The target is an RNA polymerase sigma factor from Vallitalea, or possibly one domain of it: MQTDEKLIKNIISGDEEALNLLVKKYYNLVYGFVYRKMGDYHKSYDITQEIFIKVIKSIKKYKHKKNFINWLLKIAVNHCNDYYRSSKNKEDVSIDNFYDITSSSNPYEEVLNKTDSEIIRKLVLSLPDYQRDVIILRFYNDLKFKEIAFITKSSESTAKSRYRQGINRLKLLIKEEEHFE

The starting design is a 71-residue minibinder: DLYDFVLRVFLKLDDHGVPPHDIRFVIRLLVEFNPGEGAREIIERIISAAKKRGRDELAEAVTEAASRVLR

Computed backbone of the complex, before any changes:
Amino acid sequence: MQTDEKLIKNIISGDEEALNLLVKKYYNLVYGFVYRKMGDYHKSYDITQEIFIKVIKSIKKYKHKKNFINWLLKIAVNHCNDYYRSSKNKEDVSIDNFYDITSSSNPYEEVLNKTDSEIIRKLVLSLPDYQRDVIILRFYNDLKFKEIAFITKSSESTAKSRYRQGINRLKLLIKEEEHFE
Amino acid sequence: DLYDFVLRVFLKLDDHGVPPHDIRFVIRLLVEFNPGEGAREIIERIISAAKKRGRDELAEAVTEAASRVLR
């Protein structure tokens, strides 16, 4: 099994097989983050592809030897934030309709829809964006606050504060949902 | 009661398959709400209750998630 550093060296030298292995290795991590952050499964496939295109274009600039995952997730967070700004420009409605027609053959999307817990999705999507990012990165990616701060372009103390705010909000939401049906 | 709430959530998750990431999410919340021995006691009660209900896959998923969160 090759390390990320070795795969990246090979990708930089033009090895298409190394690129395919890296994408395959990290696809579920990126897609899972996008899906939990954005909540729109119709767009998550395309957004994930756009993130990997940015990763490939930026791979020669990767200088952080010890943690490719953190660098990858930083690109994902930045791209999702940029996507929100771009979607304000009113071109997304017709694209969403086309994605429904063509996305019926996406097997990864079908697996996620079958295993998606409405309870967990509702809790995560109810958080304000900055709190949501920290909760996702902490809970699903097992990252330390220094790593989350790097990924979200914040201080460690800000990341901890956002985390605590997110936990407190989840406490309130769980009290409201205490009696399911 | 936190125990009753978490058990009901896990039973609903089990009704739709046992997604490991979602089980870990709830276990992490439980630990944040009850740090220390309180979370362990609730988790052990949940595992026992799942086995008593014939939900062995859920019990195994909760055991595994707890071992990762509580190490």

The site is largely helical. The binder's first two helices lie against nonpolar target residues, including Ile119, Ile120, Val124, Phe139, Leu170 and Ile174, with the charged Asp142 and Arg164 nearby. Residues numbered above 100 always belong to the target. Every structure and binding effect described here is computed, not measured.

The first mutant combines F5L, K12F and F25Y. In the starting binder, Phe5 rests on Ile174 and Phe180, Lys12 on Ile119, and Phe25 among Ile120, Val124, Phe139 and Tyr140. The mutant's predicted grip on the target is far looser than before. No reliable bound arrangement emerges, and the three mutations cannot be judged separately.

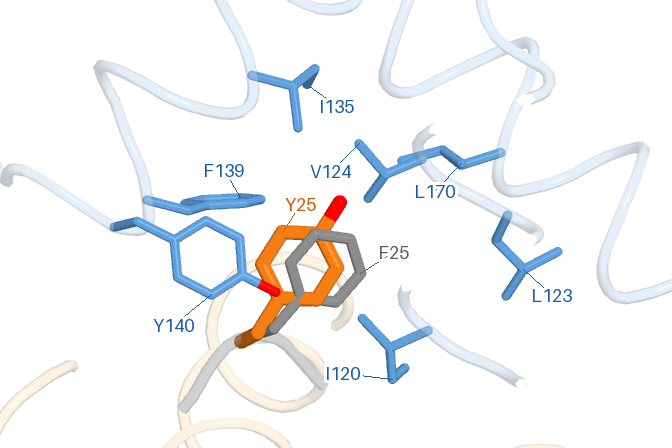
F25Y is shown with the old side chain in gray, the new in orange, and target residues including Ile120, Val124 and Phe139 in blue. Throughout, dashed lines are the polar contacts of just the one model drawn; the discussion ignores those that don't recur across predictions.

The next mutant joins F25Y to L13V and R28L. The binder's Leu13 only grazes Ser117 and Ile120, while Arg28 lies against Phe139 and forms a salt bridge with Asp142. These mutations are predicted to make a far looser binder than the running best, still the starting design. The complex is again poorly defined. F25Y is common to both mutants, although leucine at 28 also gives up a charge.

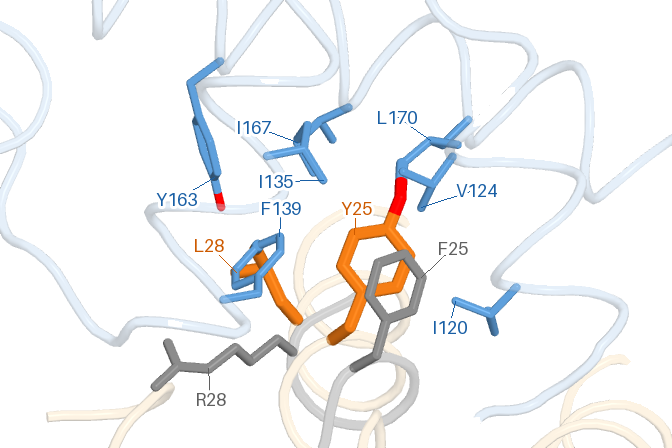
F25Y and R28L are shown with target residues including Ile120, Phe139 and Tyr163.

E32D shortens a side chain on the binder's second helix. Glu32 hydrogen-bonds to Tyr163, lies against that ring and Ile167, and pairs with Arg164. Predicted binding drops sharply, leaving no dependable pose. Since aspartate keeps the charge, the likely issue is reach: glutamate's extra methylene may supply packing while delivering the carboxylate to its partners.

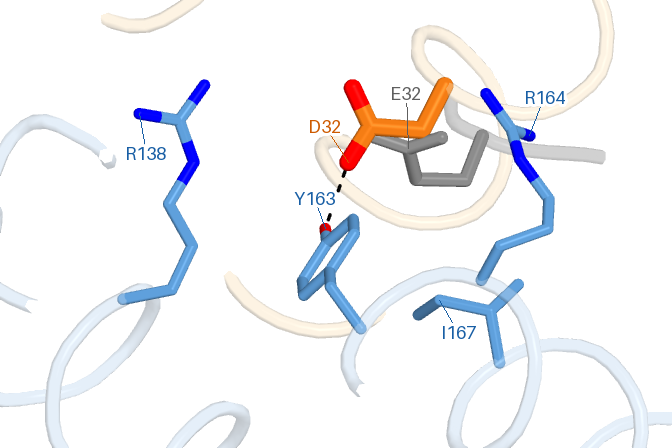
E32D is shown with the target's Arg138, Tyr163, Arg164 and Ile167.

P19N replaces a binder loop proline that only brushes Thr115. The substitution enhances predicted affinity, and this mutant becomes the running best. Asn19 hydrogen-bonds to the backbone of Thr115, which proline's side chain cannot do, and elsewhere the binder's Arg68 gains a salt bridge with Asp142. A polar anchor for the loop plausibly contributes to the gain.

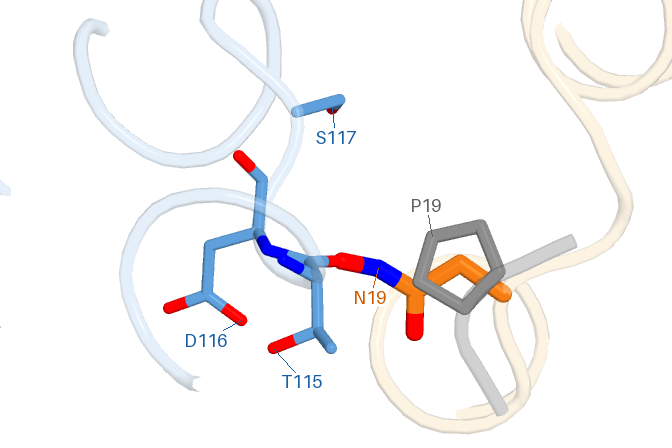
P19N is shown with the target's Thr115, Asp116 and Ser117.

L2H, F5H and R28D come next. In the running best, Leu2 has no steady partner and Phe5 touches Ile174 and Glu178. Arg28 meets Phe139 and Asp142 but lies near the like-charged Arg138. Introduced together, the mutations impair modelled binding. His2 grazes Lys171, His5 contacts Lys175 and Glu177 instead, and Asp28 keeps only Phe139. Losing either the packing against Ile174 or the salt bridge could be responsible.

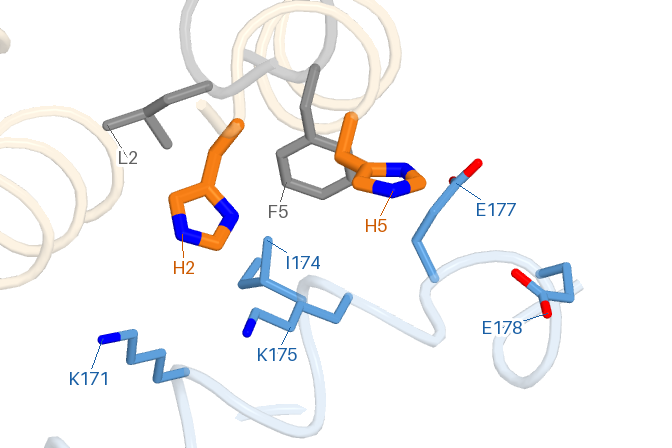
F5H and L2H are shown with target residues including Lys171, Ile174 and Lys175.

R28Y alone exchanges that same arginine, with its contacts to Phe139 and Asp142, for an aromatic residue. The computed grip is about as tight as before, and the mutation is not kept. Tyr28 lies against Phe139 and hydrogen-bonds to Asp142. That bond, with relief from repulsion by Arg138, may offset the lost salt bridge.

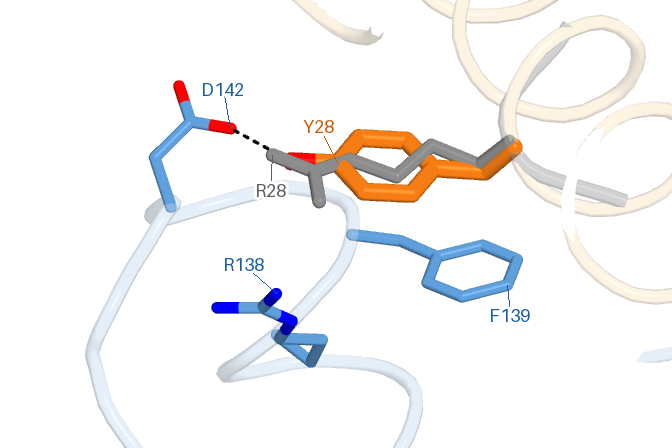
R28Y is shown with the target's Arg138, Phe139 and Asp142.

F25Y and F33E alter two rings on the binder's second helix: Phe25, in the cluster around Val124 and Phe139, and Phe33, against Ile167, Lys171 and Ile174. The pair is expected to make a much looser binder than the running best. No convincing pose is found. Both mutations bring polar groups to largely nonpolar contacts, where shedding water may be costly.

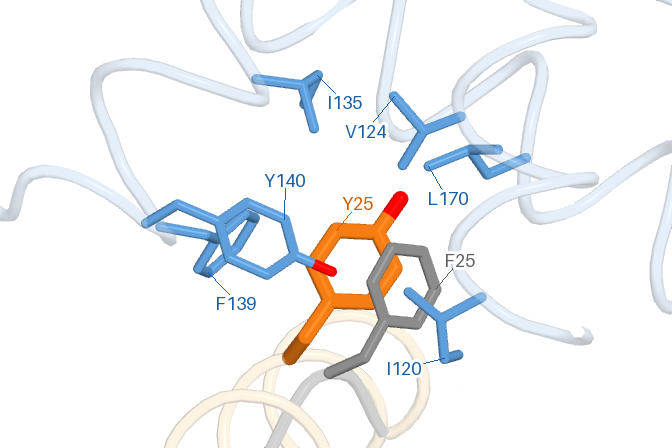
F25Y is shown with target residues including Val124, Ile135 and Phe139.

Another mutant pairs F25Y with D1H. The binder's Asp1 makes no lasting contact, whereas Phe25 occupies its usual cluster. Computed binding drops steeply, and the binder's placement becomes uncertain. With so little interface to lose at position 1, suspicion falls on F25Y. The site may offer neither room nor a hydrogen-bond partner for tyrosine's hydroxyl.

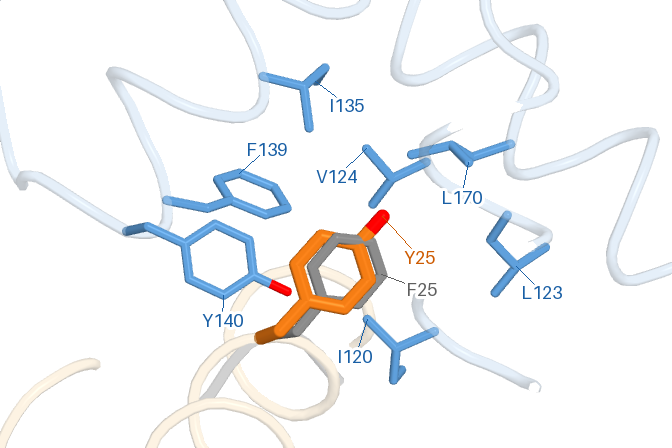
F25Y is shown with target residues including Leu123, Ile135 and Leu170.

L2F and R28T enlarge the binder's unengaged Leu2 and shorten the residue that spans Phe139 and Asp142. Together they reduce predicted affinity. Phe2 reaches Ile174, while Thr28 keeps Phe139 but loses Asp142. The binder's Arg24 takes up a salt bridge to that aspartate, and Phe5 adds Glu177. These gains apparently fall short, perhaps because threonine is too small for position 28, though its effect is not isolated.

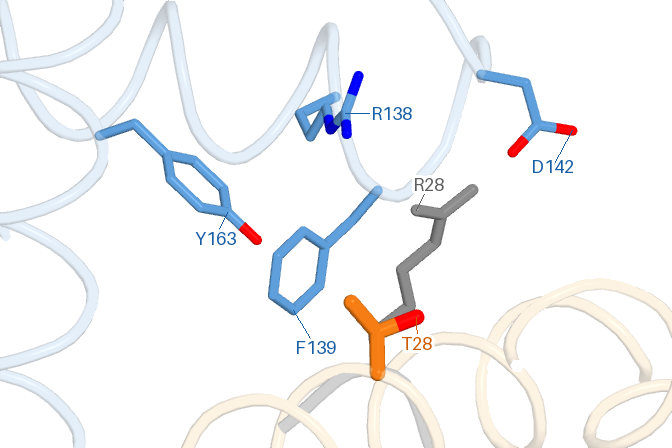
R28T is shown with the target's Arg138, Phe139, Asp142 and Tyr163.

D1R, R28K and E32R change the binder's free first residue, the arginine paired with Asp142, and the glutamate touching Tyr163 and Ile167. In this binder they severely impair predicted binding, and no trustworthy complex results. Charge reversal at 32 is a reasonable suspect, since it would put a cation near the target's Arg164.

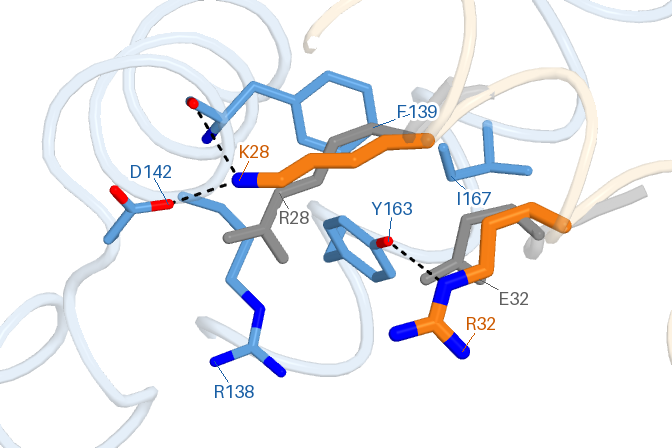
R28K and E32R are shown with target residues including Asp142, Tyr163 and Ile167.

D1S alone removes the acidic side chain of the binder's Asp1, which has no steady partner. The modelled grip is essentially no tighter or looser, so the running best stands. Ser1 just brushes Glu178, consistent with a position at the margin of the interface.

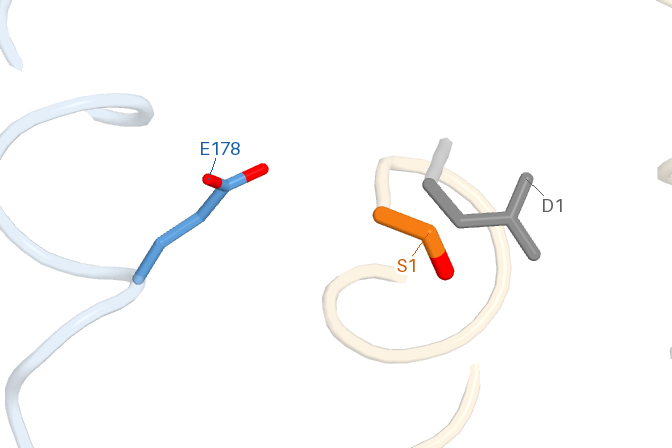
D1S is shown with the target's Glu178.

D1R returns alongside F25L and L29Y. Asp1 is unengaged, Phe25 sits in its nonpolar cluster, and Leu29, a turn further along the binder's helix, touches Phe139 and Leu170. The combination is predicted to give a far looser binder, with no well-defined pose. Leucine may underfill the space at 25, or tyrosine may crowd that at 29.

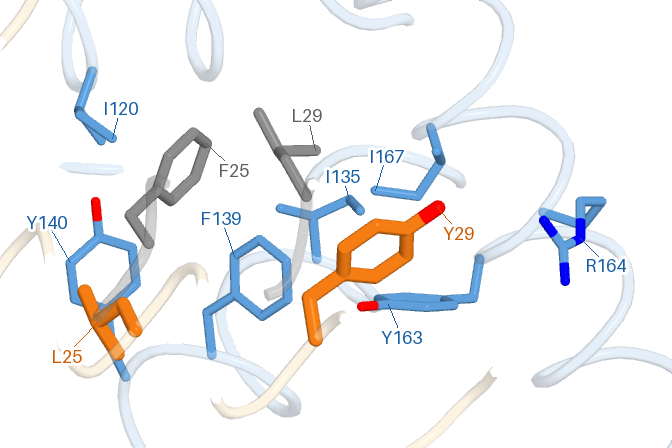
F25L and L29Y are shown with target residues including Ile135, Phe139 and Ile167.

K12E and H16K are now combined with R28Y. Neither Lys12 nor His16, on the first helix of the running best, holds a steady contact, while Arg28 meets Phe139 and Asp142. Predicted binding rises, and all three mutations are carried forward.

Glu12 hydrogen-bonds to Ser117 and the backbone of Glu118 and lies against Ile119. Lys16 bonds to the backbone of Asp116. Tyr28 rests on Arg138 and Phe139, bonding to Asp142 and the Arg138 backbone. Elsewhere in the binder, Phe5 gains Ile119 and Leu123 and Arg8 pairs with Glu177, although Asp22 loses a bond to Ser117 and Phe33 leaves Ile167. Because R28Y alone is neutral, the gain probably depends on one or both first-helix mutations, which may seat that helix more closely.

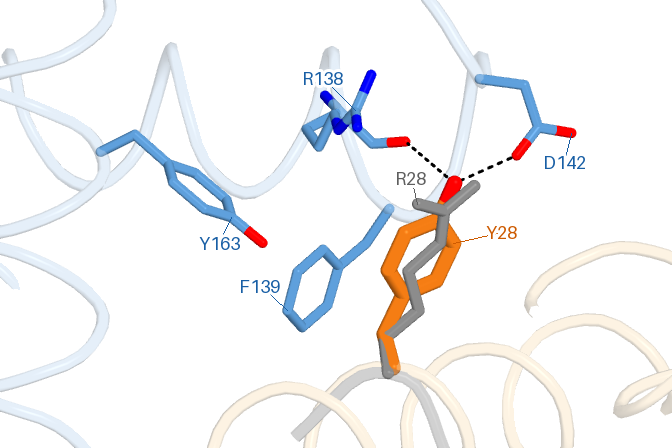
R28Y is shown with the target's Arg138, Phe139, Asp142 and Tyr163.

F5I, E12R and R24M are made in this new running best. Phe5 touches Ile119, Leu123 and Ile174, Glu12 engages Ser117 through Ile119, and Arg24 binds Asp142 and the Tyr140 backbone. The substitutions greatly reduce computed affinity, and the binder shifts. Ile5 touches Ile174 and Glu178, Arg12 turns to Phe180 and Glu181, and Met24 has no steady partner. The binder's Val9 loses Ile119 and Ile120, and Lys16 its backbone bond, while Asp22 and Phe33 recover their earlier contacts. The first helix seems to have lost its anchorage around Ile119.

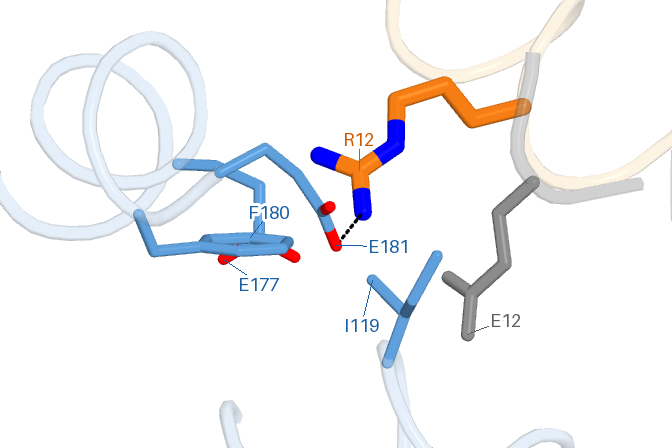
E12R is shown with the target's Ile119, Glu177, Phe180 and Glu181, the old binder laid onto the new pose.

F25Y, Y28H and F33Y vary three binder rings. Phe25 now also touches Leu123, Tyr28 engages Arg138, Phe139 and Asp142, and Phe33 lies on Lys171 and Ile174. Once introduced, they strongly impair modelled binding. No credible pose remains to inspect, but the result matches every other mutant containing Tyr25.

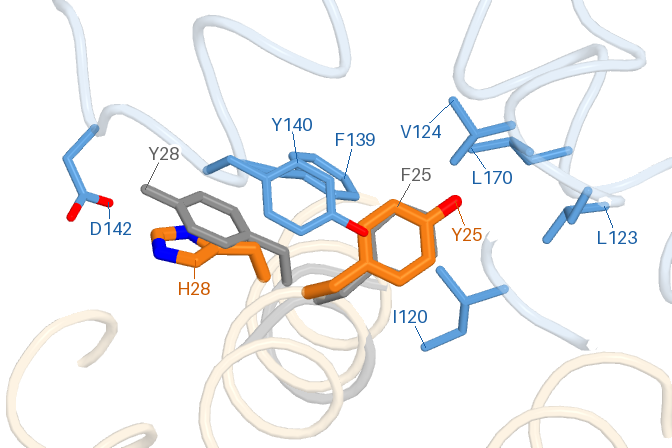
F25Y and Y28H are shown with target residues including Val124, Phe139 and Asp142, the mutant laid onto the earlier design's pose.

D1H is next paired with V9I. The binder's Asp1 now shares a backbone hydrogen bond with Ile174, and Val9 sits against Ile119 and Ile120. The predicted grip is looser than before. The His1 backbone bonds to Glu178, and Ile9 keeps both of valine's partners. Asp22 gains contact with Asp116, but Arg8 loses its salt bridge to Glu177 and Glu12 its packing against Ile119. Extra bulk at 9 may nudge the helix, though D1H could also contribute.

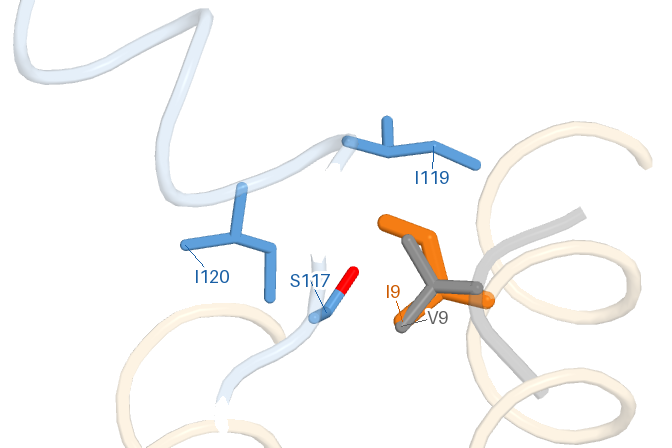
V9I is shown with the target's Ser117, Ile119 and Ile120.

D22N neutralizes a binder aspartate that touches Ile120 and bonds to the Ser117 backbone, close to the like-charged Asp116. The mutation is expected to leave the binder about as tight as the running best, and it is not kept. Asn22 bonds to the backbones of Thr115 and Ser117 and touches Asp116 but leaves Ile120, while Asn19 loses a bond to Asp116. Gains and losses plausibly cancel.

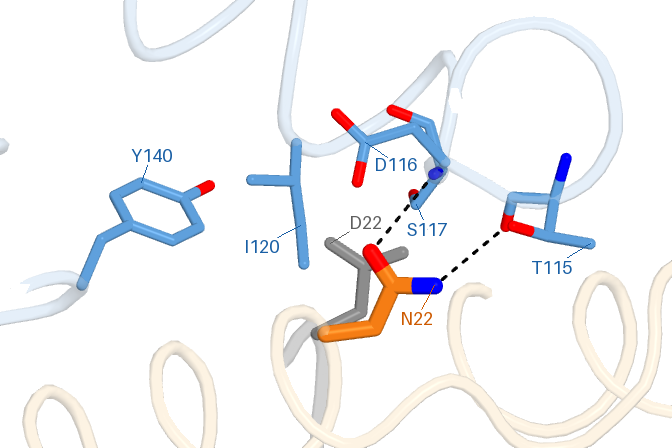
D22N is shown with target residues including Thr115, Asp116 and Ser117.

H21N and R24Q alter the start of the binder's second helix, where His21 rests on Tyr140 and Arg24 binds Asp142 and the Tyr140 backbone. Predicted binding rises, and both are kept. Asn21 retains the Tyr140 contact, and Gln24 hydrogen-bonds to the backbones of Phe139 and Tyr140. Asp22 gains a bond to Tyr140 and escapes the charge of Asp116, Glu12 bonds to the Ile119 backbone, and Leu13 meets Ser117. This wider network may outweigh the loss of the salt bridge and of Asn19's bond to Asp116, though neither mutation can be credited alone.

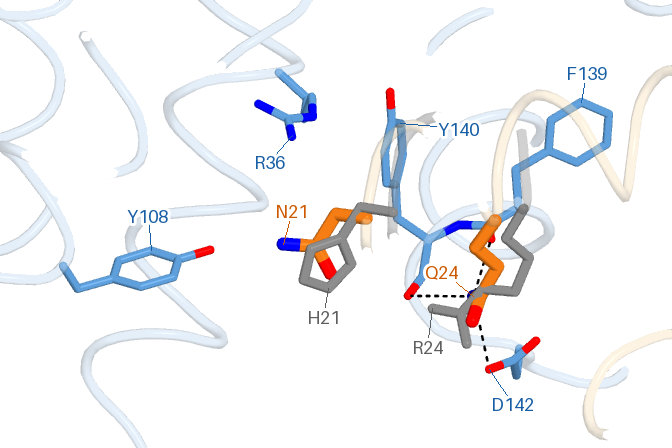
R24Q and H21N are shown with target residues including Phe139, Tyr140 and Asp142.

The best design overall carries K12E, H16K, P19N, H21N, R24Q and R28Y, and is predicted to bind far better than the start, with a confidently modelled interface: DLYDFVLRVFLELDDKGVNPNDIQFVIYLLVEFNPGEGAREIIERIISAAKKRGRDELAEAVTEAASRVLR

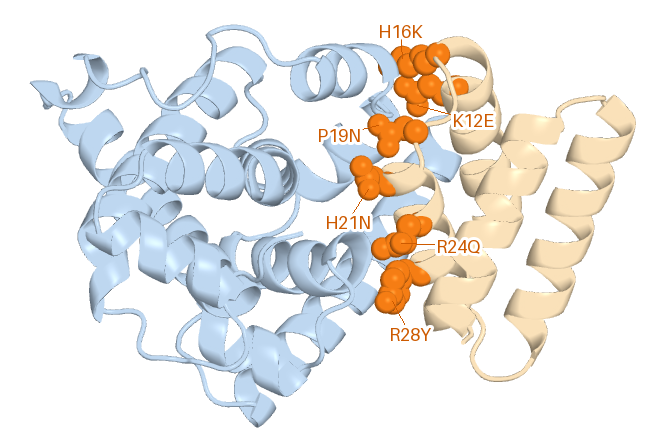
The final complex is shown with the target pale blue, the binder pale orange, and side chains that differ from the start as orange spheres.

For this target, the predictions favor a nonpolar core bordered by hydrogen bonds. On the binder's second helix, Phe25 sits among Ile120, Leu123, Val124, Phe139 and Tyr140, with Leu29 and Phe33 extending the contact toward Ile174. On the first helix, Phe5 and Val9 cover Ile119 and its neighbors. Position 32 appears to need glutamate's length to reach Tyr163 and Arg164. Position 28 suits a long side chain, tyrosine or arginine, that can lie on Phe139 while bonding to Asp142.

Around the rim, the predictions favor polar groups, many of which meet the target's backbone: Glu12, Lys16, Asn19 and Asp22 along Thr115 to Ile119, and Gln24 at Phe139 and Tyr140. Serine at 1 and asparagine at 22 are tolerated. The clearest things to avoid are aspartate at 32 and tyrosine at 25, although the latter is never tested alone. On weaker evidence from combined mutations, the predictions also discourage arginine at 12 or 32, short side chains at 28, and changes in the size or polarity of the core residues.